Biochemist: How does a binder cover a surface where greasy side chains lie among charged ones, without paying too much to strip water from the charges? That is the problem on this bacterial cobalamin-binding protein, and we begin with a 94-residue minibinder.

Target: MVTEDLKELLSNLKEKDVYNVVRKMIDDGKSPREILKECQSGMRIIGERYKNGEYFVADMMYAGEIMRNVMDILKPFMSTSGEIEEIGTVVIGTVKGDIHDLGKDVVSITLQGNGFKVVDLGVDVPAEKFVKAIKENKPQIVGMSVFLTSCFPSVENIVKAINDAGLHEFIKIMIGGAPVTDYVAQQTGCDFYGKDAASALDFSLKVISNKL

Starting binder: SRTRRSLINRRPGPFGEDLLAVLLSRDDDGRLSIFEERREPDADGRPRGSITEYYLDAPVSAAELDALVAEITDPALTLDEIEARIEAFVDRVQ

Predicted starting complex, target first:
Amino acid sequence: MVTEDLKELLSNLKEKDVYNVVRKMIDDGKSPREILKECQSGMRIIGERYKNGEYFVADMMYAGEIMRNVMDILKPFMSTSGEIEEIGTVVIGTVKGDIHDLGKDVVSITLQGNGFKVVDLGVDVPAEKFVKAIKENKPQIVGMSVFLTSCFPSVENIVKAINDAGLHEFIKIMIGGAPVTDYVAQQTGCDFYGKDAASALDFSLKVISNKL
Amino acid sequence: SRTRRSLINRRPGPFGEDLLAVLLSRDDDGRLSIFEERREPDADGRPRGSITEYYLDAPVSAAELDALVAEITDPALTLDEIEARIEAFVDRVQ
Repeated sequence: MVTEDLKELLSNLKEKDVYNVVRKMIDDGKSPREILKECQSGMRIIGERYKNGEYFVADMMYAGEIMRNVMDILKPFMSTSGEIEEIGTVVIGTVKGDIHDLGKDVVSITLQGNGFKVVDLGVDVPAEKFVKAIKENKPQIVGMSVFLTSCFPSVENIVKAINDAGLHEFIKIMIGGAPVTDYVAQQTGCDFYGKDAASALDFSLKVISNKL
Repeated sequence: SRTRRSLINRRPGPFGEDLLAVLLSRDDDGRLSIFEERREPDADGRPRGSITEYYLDAPVSAAELDALVAEITDPALTLDEIEARIEAFVDRVQ
């Protein structure tokens, strides 16, 4: 009865059932790694439902809250070494001159719930702060959010600074925000246009798996 | 530095569970951005989402933000009442 598929329960946002099944799996001797693997599969299904319009931002935020609570349940049973490792690192920020970060926060929650370490630089982020964060954190993905078209030159300046530092060959640059298109990504030298959190997640997972 | 609050409110609705997501972001100058998304099943059981965004130029103090958050996290409020409280707050600041 309580042996229902954790992936399926999470994908349907069955909060109480998710917690009950996680606790049962712990009682049955399942490792935190095994439990989180099922949770990550459920989060991918949620992301796909968001991408196809079945789920909404509220569903993504709810899933993130459920995952934070699952992590709290698992914490006493984790070792300090290797069982729950971040699968990759994303540096993300809203570009200089722009203070809008609502979509960036949804992307950050989505990536964190799928095993990424997210280094959030905030808003109004100048090029040198991106370059510094890349050097310090060695991310696989750098994300830029932009809401004002008047800030597209800031995107170009950030990409130029990354290129001038010789860092672009080690990372993929994604860009998102209401006015952004594939054309804007191409013209500014970004590698990917993330139209929503699910596409940003899908791209990031492909980068980590070396399929891009 | 920017202050952020993320709130997810869940209430029983006429056709299933209704959700209201609220994202609040206040910059160093006190400018507040508010994102609301209401997700609720319609009569056919299909989930429907609607978005409201506010971008306030007039400064909001940290105390004012904390007071708004406290007000809209009251479990006795319906989602309609939460939305109305946010709208009233925006009208007062602007």

Structural biologist: The binder lays four strands across the target's helices and loops. Every structure and binding outcome here is computed, not measured. Each trial is compared with the working design, the best one so far.

Biochemist: What does I51E do, on the binder's fourth strand?

Structural biologist: It is predicted to diminish binding. I51 has no lasting contact with the target, and the variant cannot be placed reliably, so contacts do not explain the loss. We keep the starting design.

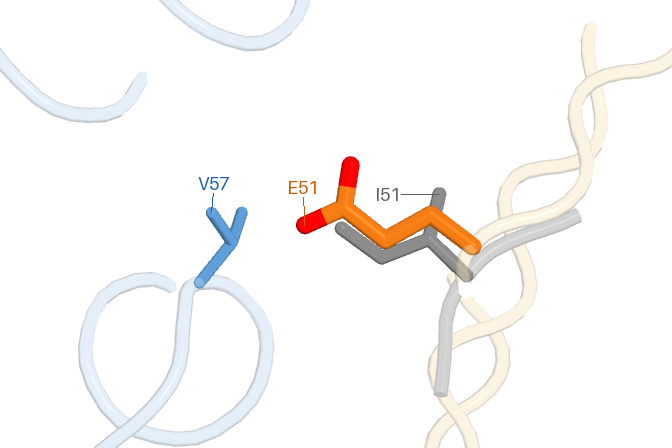
I51E near target V57, with the old side chain gray, the new one orange and target residues blue. These views use one predicted model apiece and draw its polar contacts as dashes; the text goes by what most predictions agree on, which may be fewer bonds.

Biochemist: And S6L/D27Q/I51E together?

Structural biologist: Predicted affinity rises, and this becomes the working design. On the first strand, S6 only grazes target M61, whereas leucine rests against M61, Y62 and E65. On the second, Q27 reaches target V123, where aspartate had no steady partner. E51 brushes target V57, and the binder shifts. Added nonpolar contact and one less acid near an acidic surface may help, but neither is tested alone.

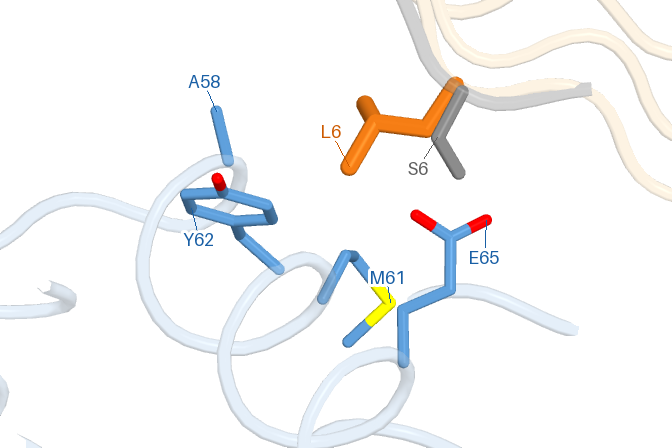
S6L with target A58, M61, Y62 and E65, the old binder laid onto the new pose.

Biochemist: What about E37W, on the third strand?

Structural biologist: It is expected to enhance affinity, and it carries forward. Glutamate hydrogen-bonds to the backbone of target V57 and A58. Tryptophan gives up those bonds but, in a shifted pose, spans target V57, A58, M61, L102 and V106. This nonpolar patch probably suits an uncharged side chain better than a carboxylate, which is costly to take out of water.

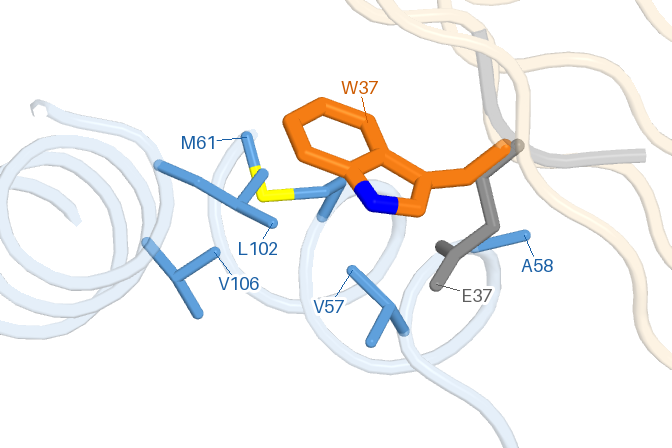
E37W with target V57, A58, M61, L102 and V106, the old binder laid onto the new pose.

Biochemist: How does L23Q/R39M/Y55N fare?

Structural biologist: Predicted affinity falls sharply, and the working design stands. The substitutions remove a second-strand leucine lying against target D105, a third-strand arginine paired with target D59, and a fourth-strand tyrosine skimming target I99, D101 and L102. No reliable pose emerges, so I cannot say what the replacements touch or which costs most.

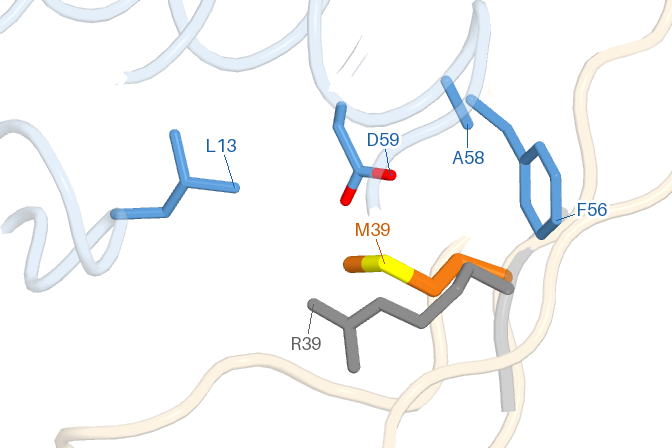
R39M with target L13, F56, A58 and D59.

Biochemist: What happens with P47W, on the fourth strand?

Structural biologist: It is predicted to boost binding and joins the working design. The contacts do not show why: proline sits against target F56, while tryptophan hardly reaches it. Proline often fits strands poorly, so the backbone may benefit, but that is conjecture.

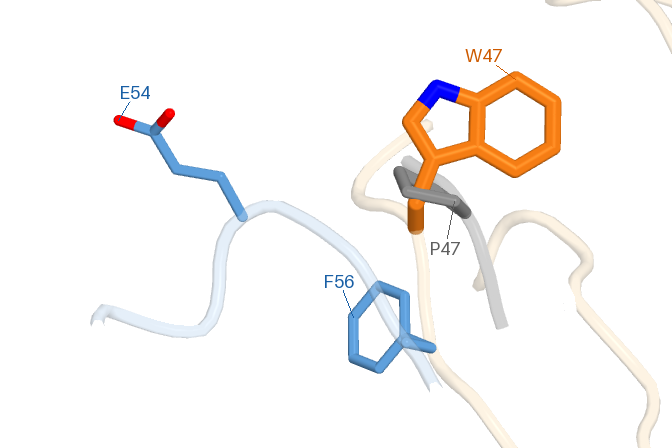
P47W with target E54 and F56.

Biochemist: And S25R/Q27D/W37E?

Structural biologist: That is expected to reduce affinity greatly, so it is dropped. On the second strand, R25 replaces a hydrogen bond to target D101 with salt bridges to D101 and D105. However, D27 loses target D101 and V123, and E37 returns a charge to the nonpolar patch. The binder shifts, breaking its bridges from R2 to target D120 and from R4 to target D105. New salt bridges need not make a net gain.

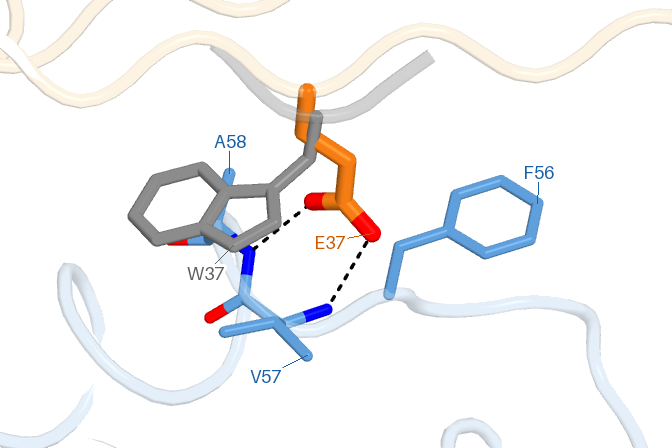
W37E with target F56, V57 and A58, the old binder laid onto the new pose.

Biochemist: What comes of I8T/L23S/E53P?

Structural biologist: Predicted affinity falls steeply, and none is kept. First-strand I8 lies against target Y62 and E65, L23 meets target D105, and fourth-strand E53 grazes target L102. The variant has no dependable pose. Smaller polar side chains may sacrifice packing, and proline may disrupt the sheet, but the trial cannot separate these effects.

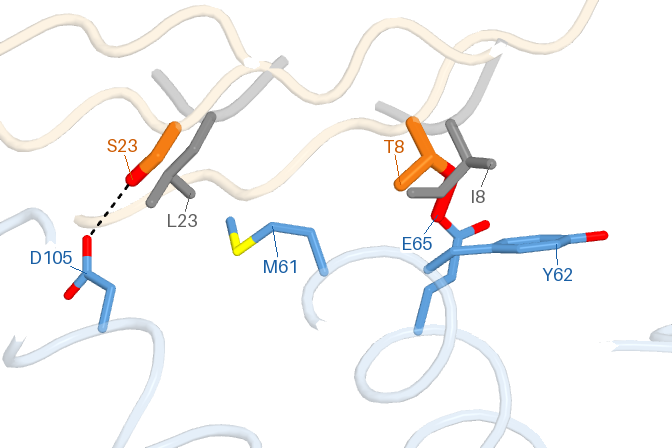
I8T/L23S with target M61, Y62, E65 and D105.

Biochemist: How about R4K/I8V/F35T?

Structural biologist: It is predicted to diminish binding severely and is set aside. First-strand R4 bridges target D105 and D120, while lysine pairs with D101 and D105 and sits near the target's positive K104. V8 scarcely reaches target Y62. On the third strand, F35 covers target D101 and L102, but threonine only brushes L102. All three side chains shrink, so lost reach is a plausible cause.

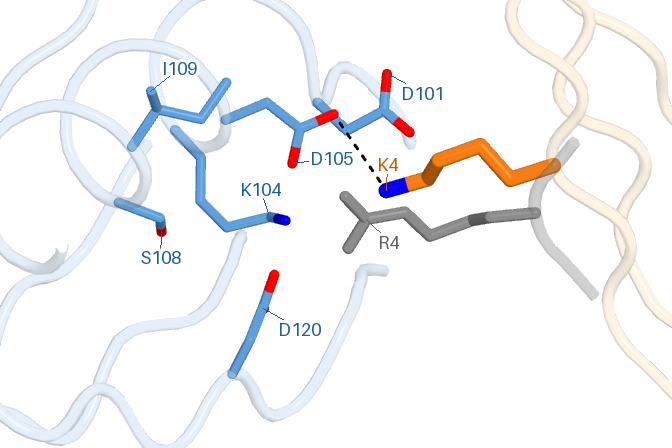
R4K with target D101, K104, D105 and D120.

Biochemist: What does R2K do alone, in the binder's opening loop?

Structural biologist: Predicted affinity falls a long way, so arginine stays. R2 forms a salt bridge with target D120 and rests on G122. Lysine pairs with target D101 instead, and binder Q27 loses target V123. Both side chains are positive and near target K104, which suggests that the choice of partner matters more than charge alone.

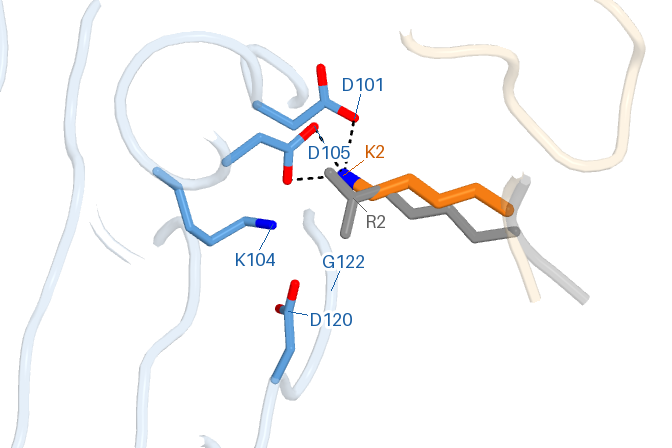
R2K with target D101, K104, D120 and G122.

Biochemist: And W37V/E53W/Y55S?

Structural biologist: The combination is expected to reduce affinity substantially and is discarded. V37 touches target F56, V57 and A58 but gives up M61, L102 and V106. W53 settles against target L102, while S55 loses tyrosine's contact with target H100. Packing changes in several places, so no single substitution takes the blame.

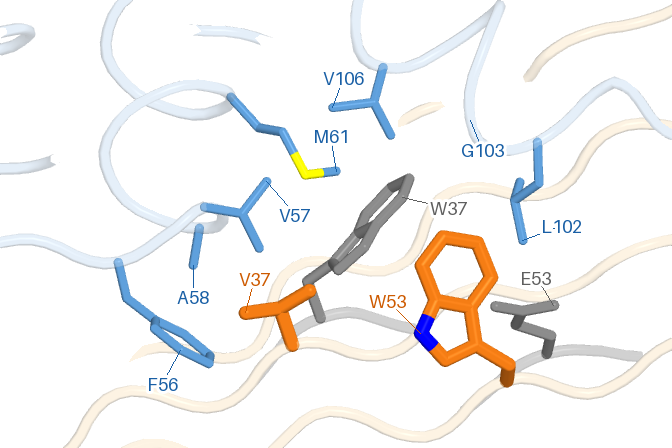
W37V/E53W with target F56, V57, A58, M61, L102 and V106.

Biochemist: What follows from R4K/F35D/R39H?

Structural biologist: Predicted affinity falls heavily, and we keep the working design. With no trustworthy pose, only the old contacts can guide us. The arginines bridge target D105, D120 and D59, and F35 lies on target D101 and L102. Aspartate there could repel D101, and histidine, usually neutral, is probably a poor partner for D59.

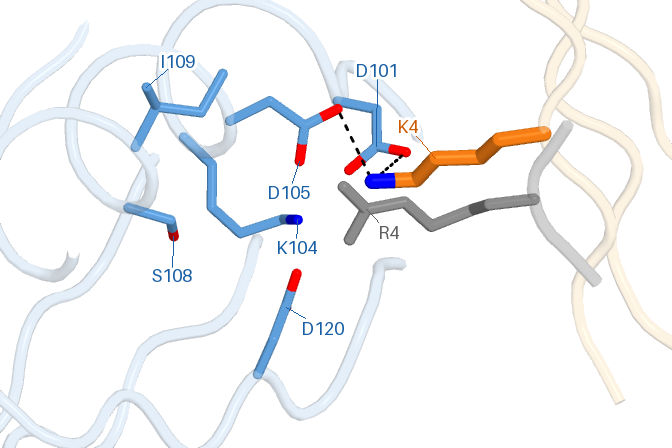
R4K with target D101, K104, D105 and D120.

Biochemist: How does R2Q/Q27Y/E53I compare?

Structural biologist: Predicted affinity is essentially unchanged, and so the working design stays. Q2 holds target D120 through a hydrogen bond in place of a salt bridge. Y27 preserves the contacts with target D101 and V123, and I53 sits more fully on target L102. Glutamine keeps the partner that lysine lost, which hints that D120 matters, although the other substitutions could mask a cost.

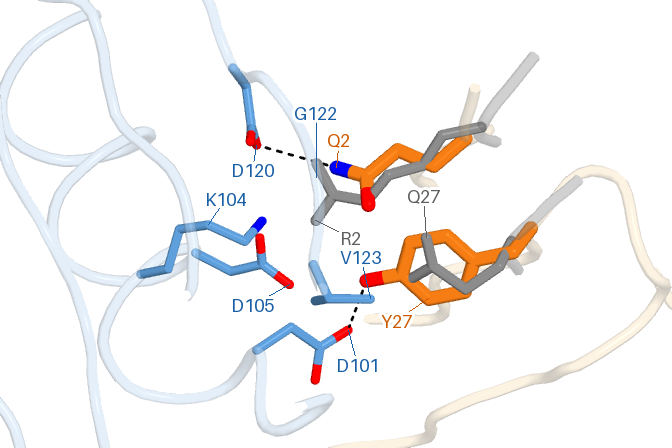
R2Q/Q27Y with target D101, D120, G122 and V123.

Biochemist: And R2K/Q27K/F35W?

Structural biologist: It is predicted to diminish binding and is not adopted. K2 again leaves target D120, now for D101 and D105. K27 bridges target D101 but loses V123, and W35 lies against target L102, G103 and V106. The drop is smaller than with R2K alone, so the other two together may compensate in part.

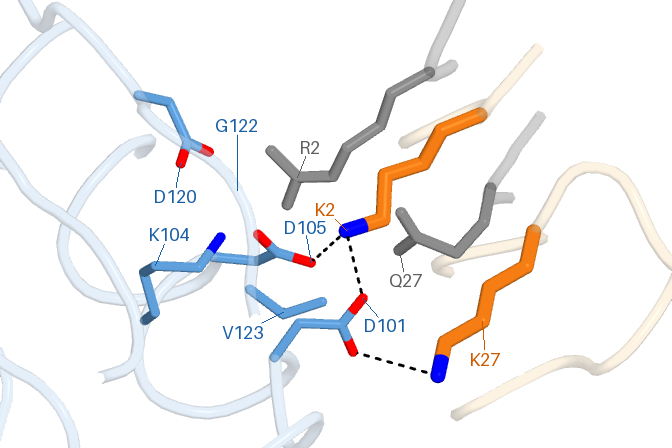
R2K/Q27K with target D101, D105, D120 and V123.

Biochemist: What about W37A?

Structural biologist: Predicted affinity rises, and alanine enters the working design. It retains only target V57 and A58, but on the binder's second strand L23 gains target M61 and L19 gains target D59. A small side chain may let its neighbors settle closer. The earlier gain from E37W may therefore owe more to removing glutamate than to adding bulk, and the loss with W37V may stem from its accompanying substitutions.

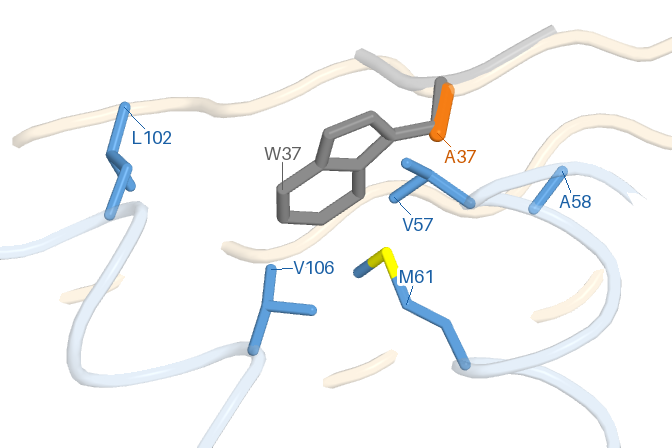
W37A with target V57, A58, M61, L102 and V106.

Biochemist: What does Q27D/Y55D/E64A give?

Structural biologist: It is expected to reduce affinity, so it is left behind. D27 loses the hydrogen bond to target D101, and D55 only skims target H100 and L102, which tyrosine covers. Position 64, on the binder's first helix, has no steady target contact either way. Both new carboxylates are near an acidic target loop, so repulsion may add to the lost contacts.

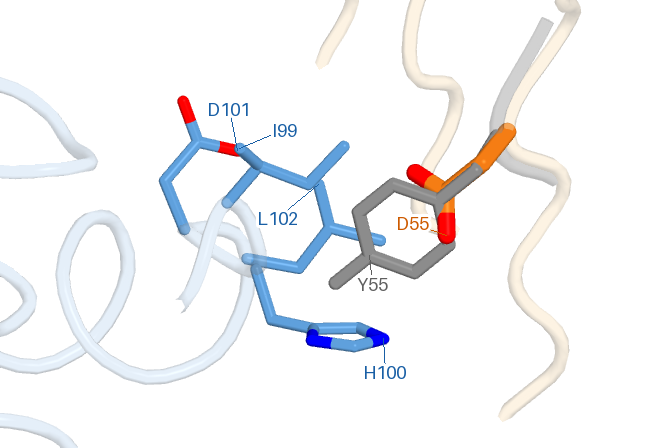
Y55D with target I99, H100, D101 and L102.

Biochemist: And A21V/E51V/Y55D?

Structural biologist: Predicted affinity falls, and the working design holds. Second-strand V21 adds target A58 to alanine's contact with M61. Position 51 moves from target V57 to F56, and D55 loses target H100 while hardly touching L102. Y55D is a recurring suspect, though it is not isolated.

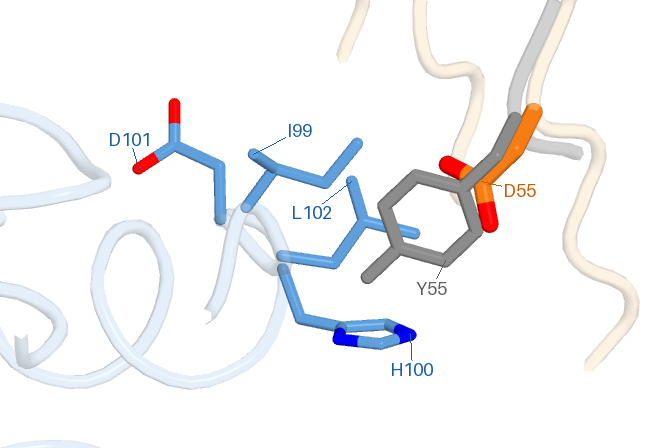
Y55D beside target I99, H100, D101 and L102.

Biochemist: What does A21V do by itself?

Structural biologist: Predicted affinity stays about level, and alanine remains. Valine again touches target A58 as well as M61, but binder R4 loses its bridge to target D120, perhaps offsetting the gain. That points to E51V, Y55D or the combination as the source of the preceding loss.

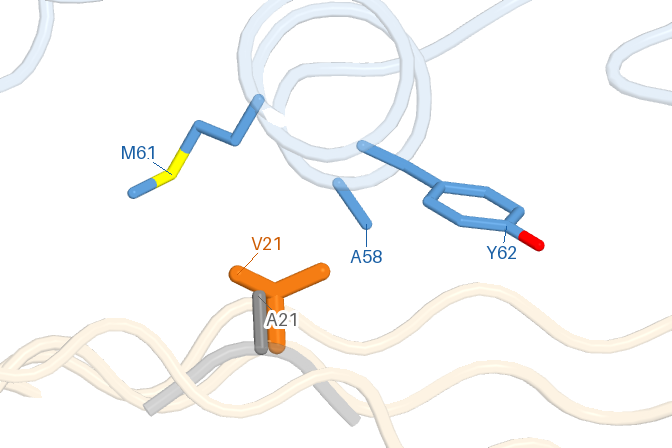
A21V with target A58, M61 and Y62.

Biochemist: Which design comes out best overall?

Structural biologist: The one carrying S6L/D27Q/E37A/P47W/I51E. Its predicted affinity is far above that of the start, and its interface is modelled with confidence.

Final binder: SRTRRLLINRRPGPFGEDLLAVLLSRQDDGRLSIFEARREPDADGRWRGSETEYYLDAPVSAAELDALVAEITDPALTLDEIEARIEAFVDRVQ

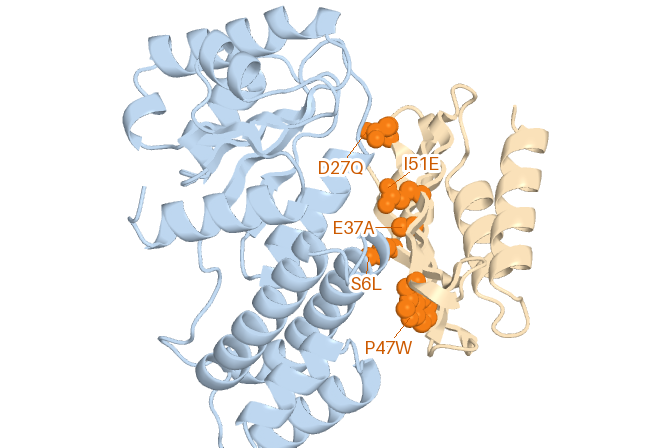
The final complex, with the target pale blue, the binder pale orange and side chains that differ from the start as orange spheres.

Biochemist: So what does this target want from a binder?

Structural biologist: The predictions favor a nonpolar center. Binder L6, I8, L19, A21 and L23 cover the surface around target A58, M61, Y62 and I109, while binder F35 spans target V57, M61, L102 and V106. Position 37 does best with alanine among the residues tried, and position 21 accepts alanine or valine. Aromatic side chains sit on the fourth strand, with W47 at target F56 and Y55 at target H100 and L102.

Around that center, they favor well-placed partners for the target's acids: binder R2 at the backbone of D120, R4 at D105 and D120, R10 at E15, R39 at D59, and a neutral hydrogen-bonding side chain at 27 for D101. They disfavor lysine at binder position 2 and glutamate at 37. With less certainty, because those substitutions come in groups, they also argue against acids at 27, 35 and 55, and against shortening the arginines or trading the central hydrophobic residues for small polar ones.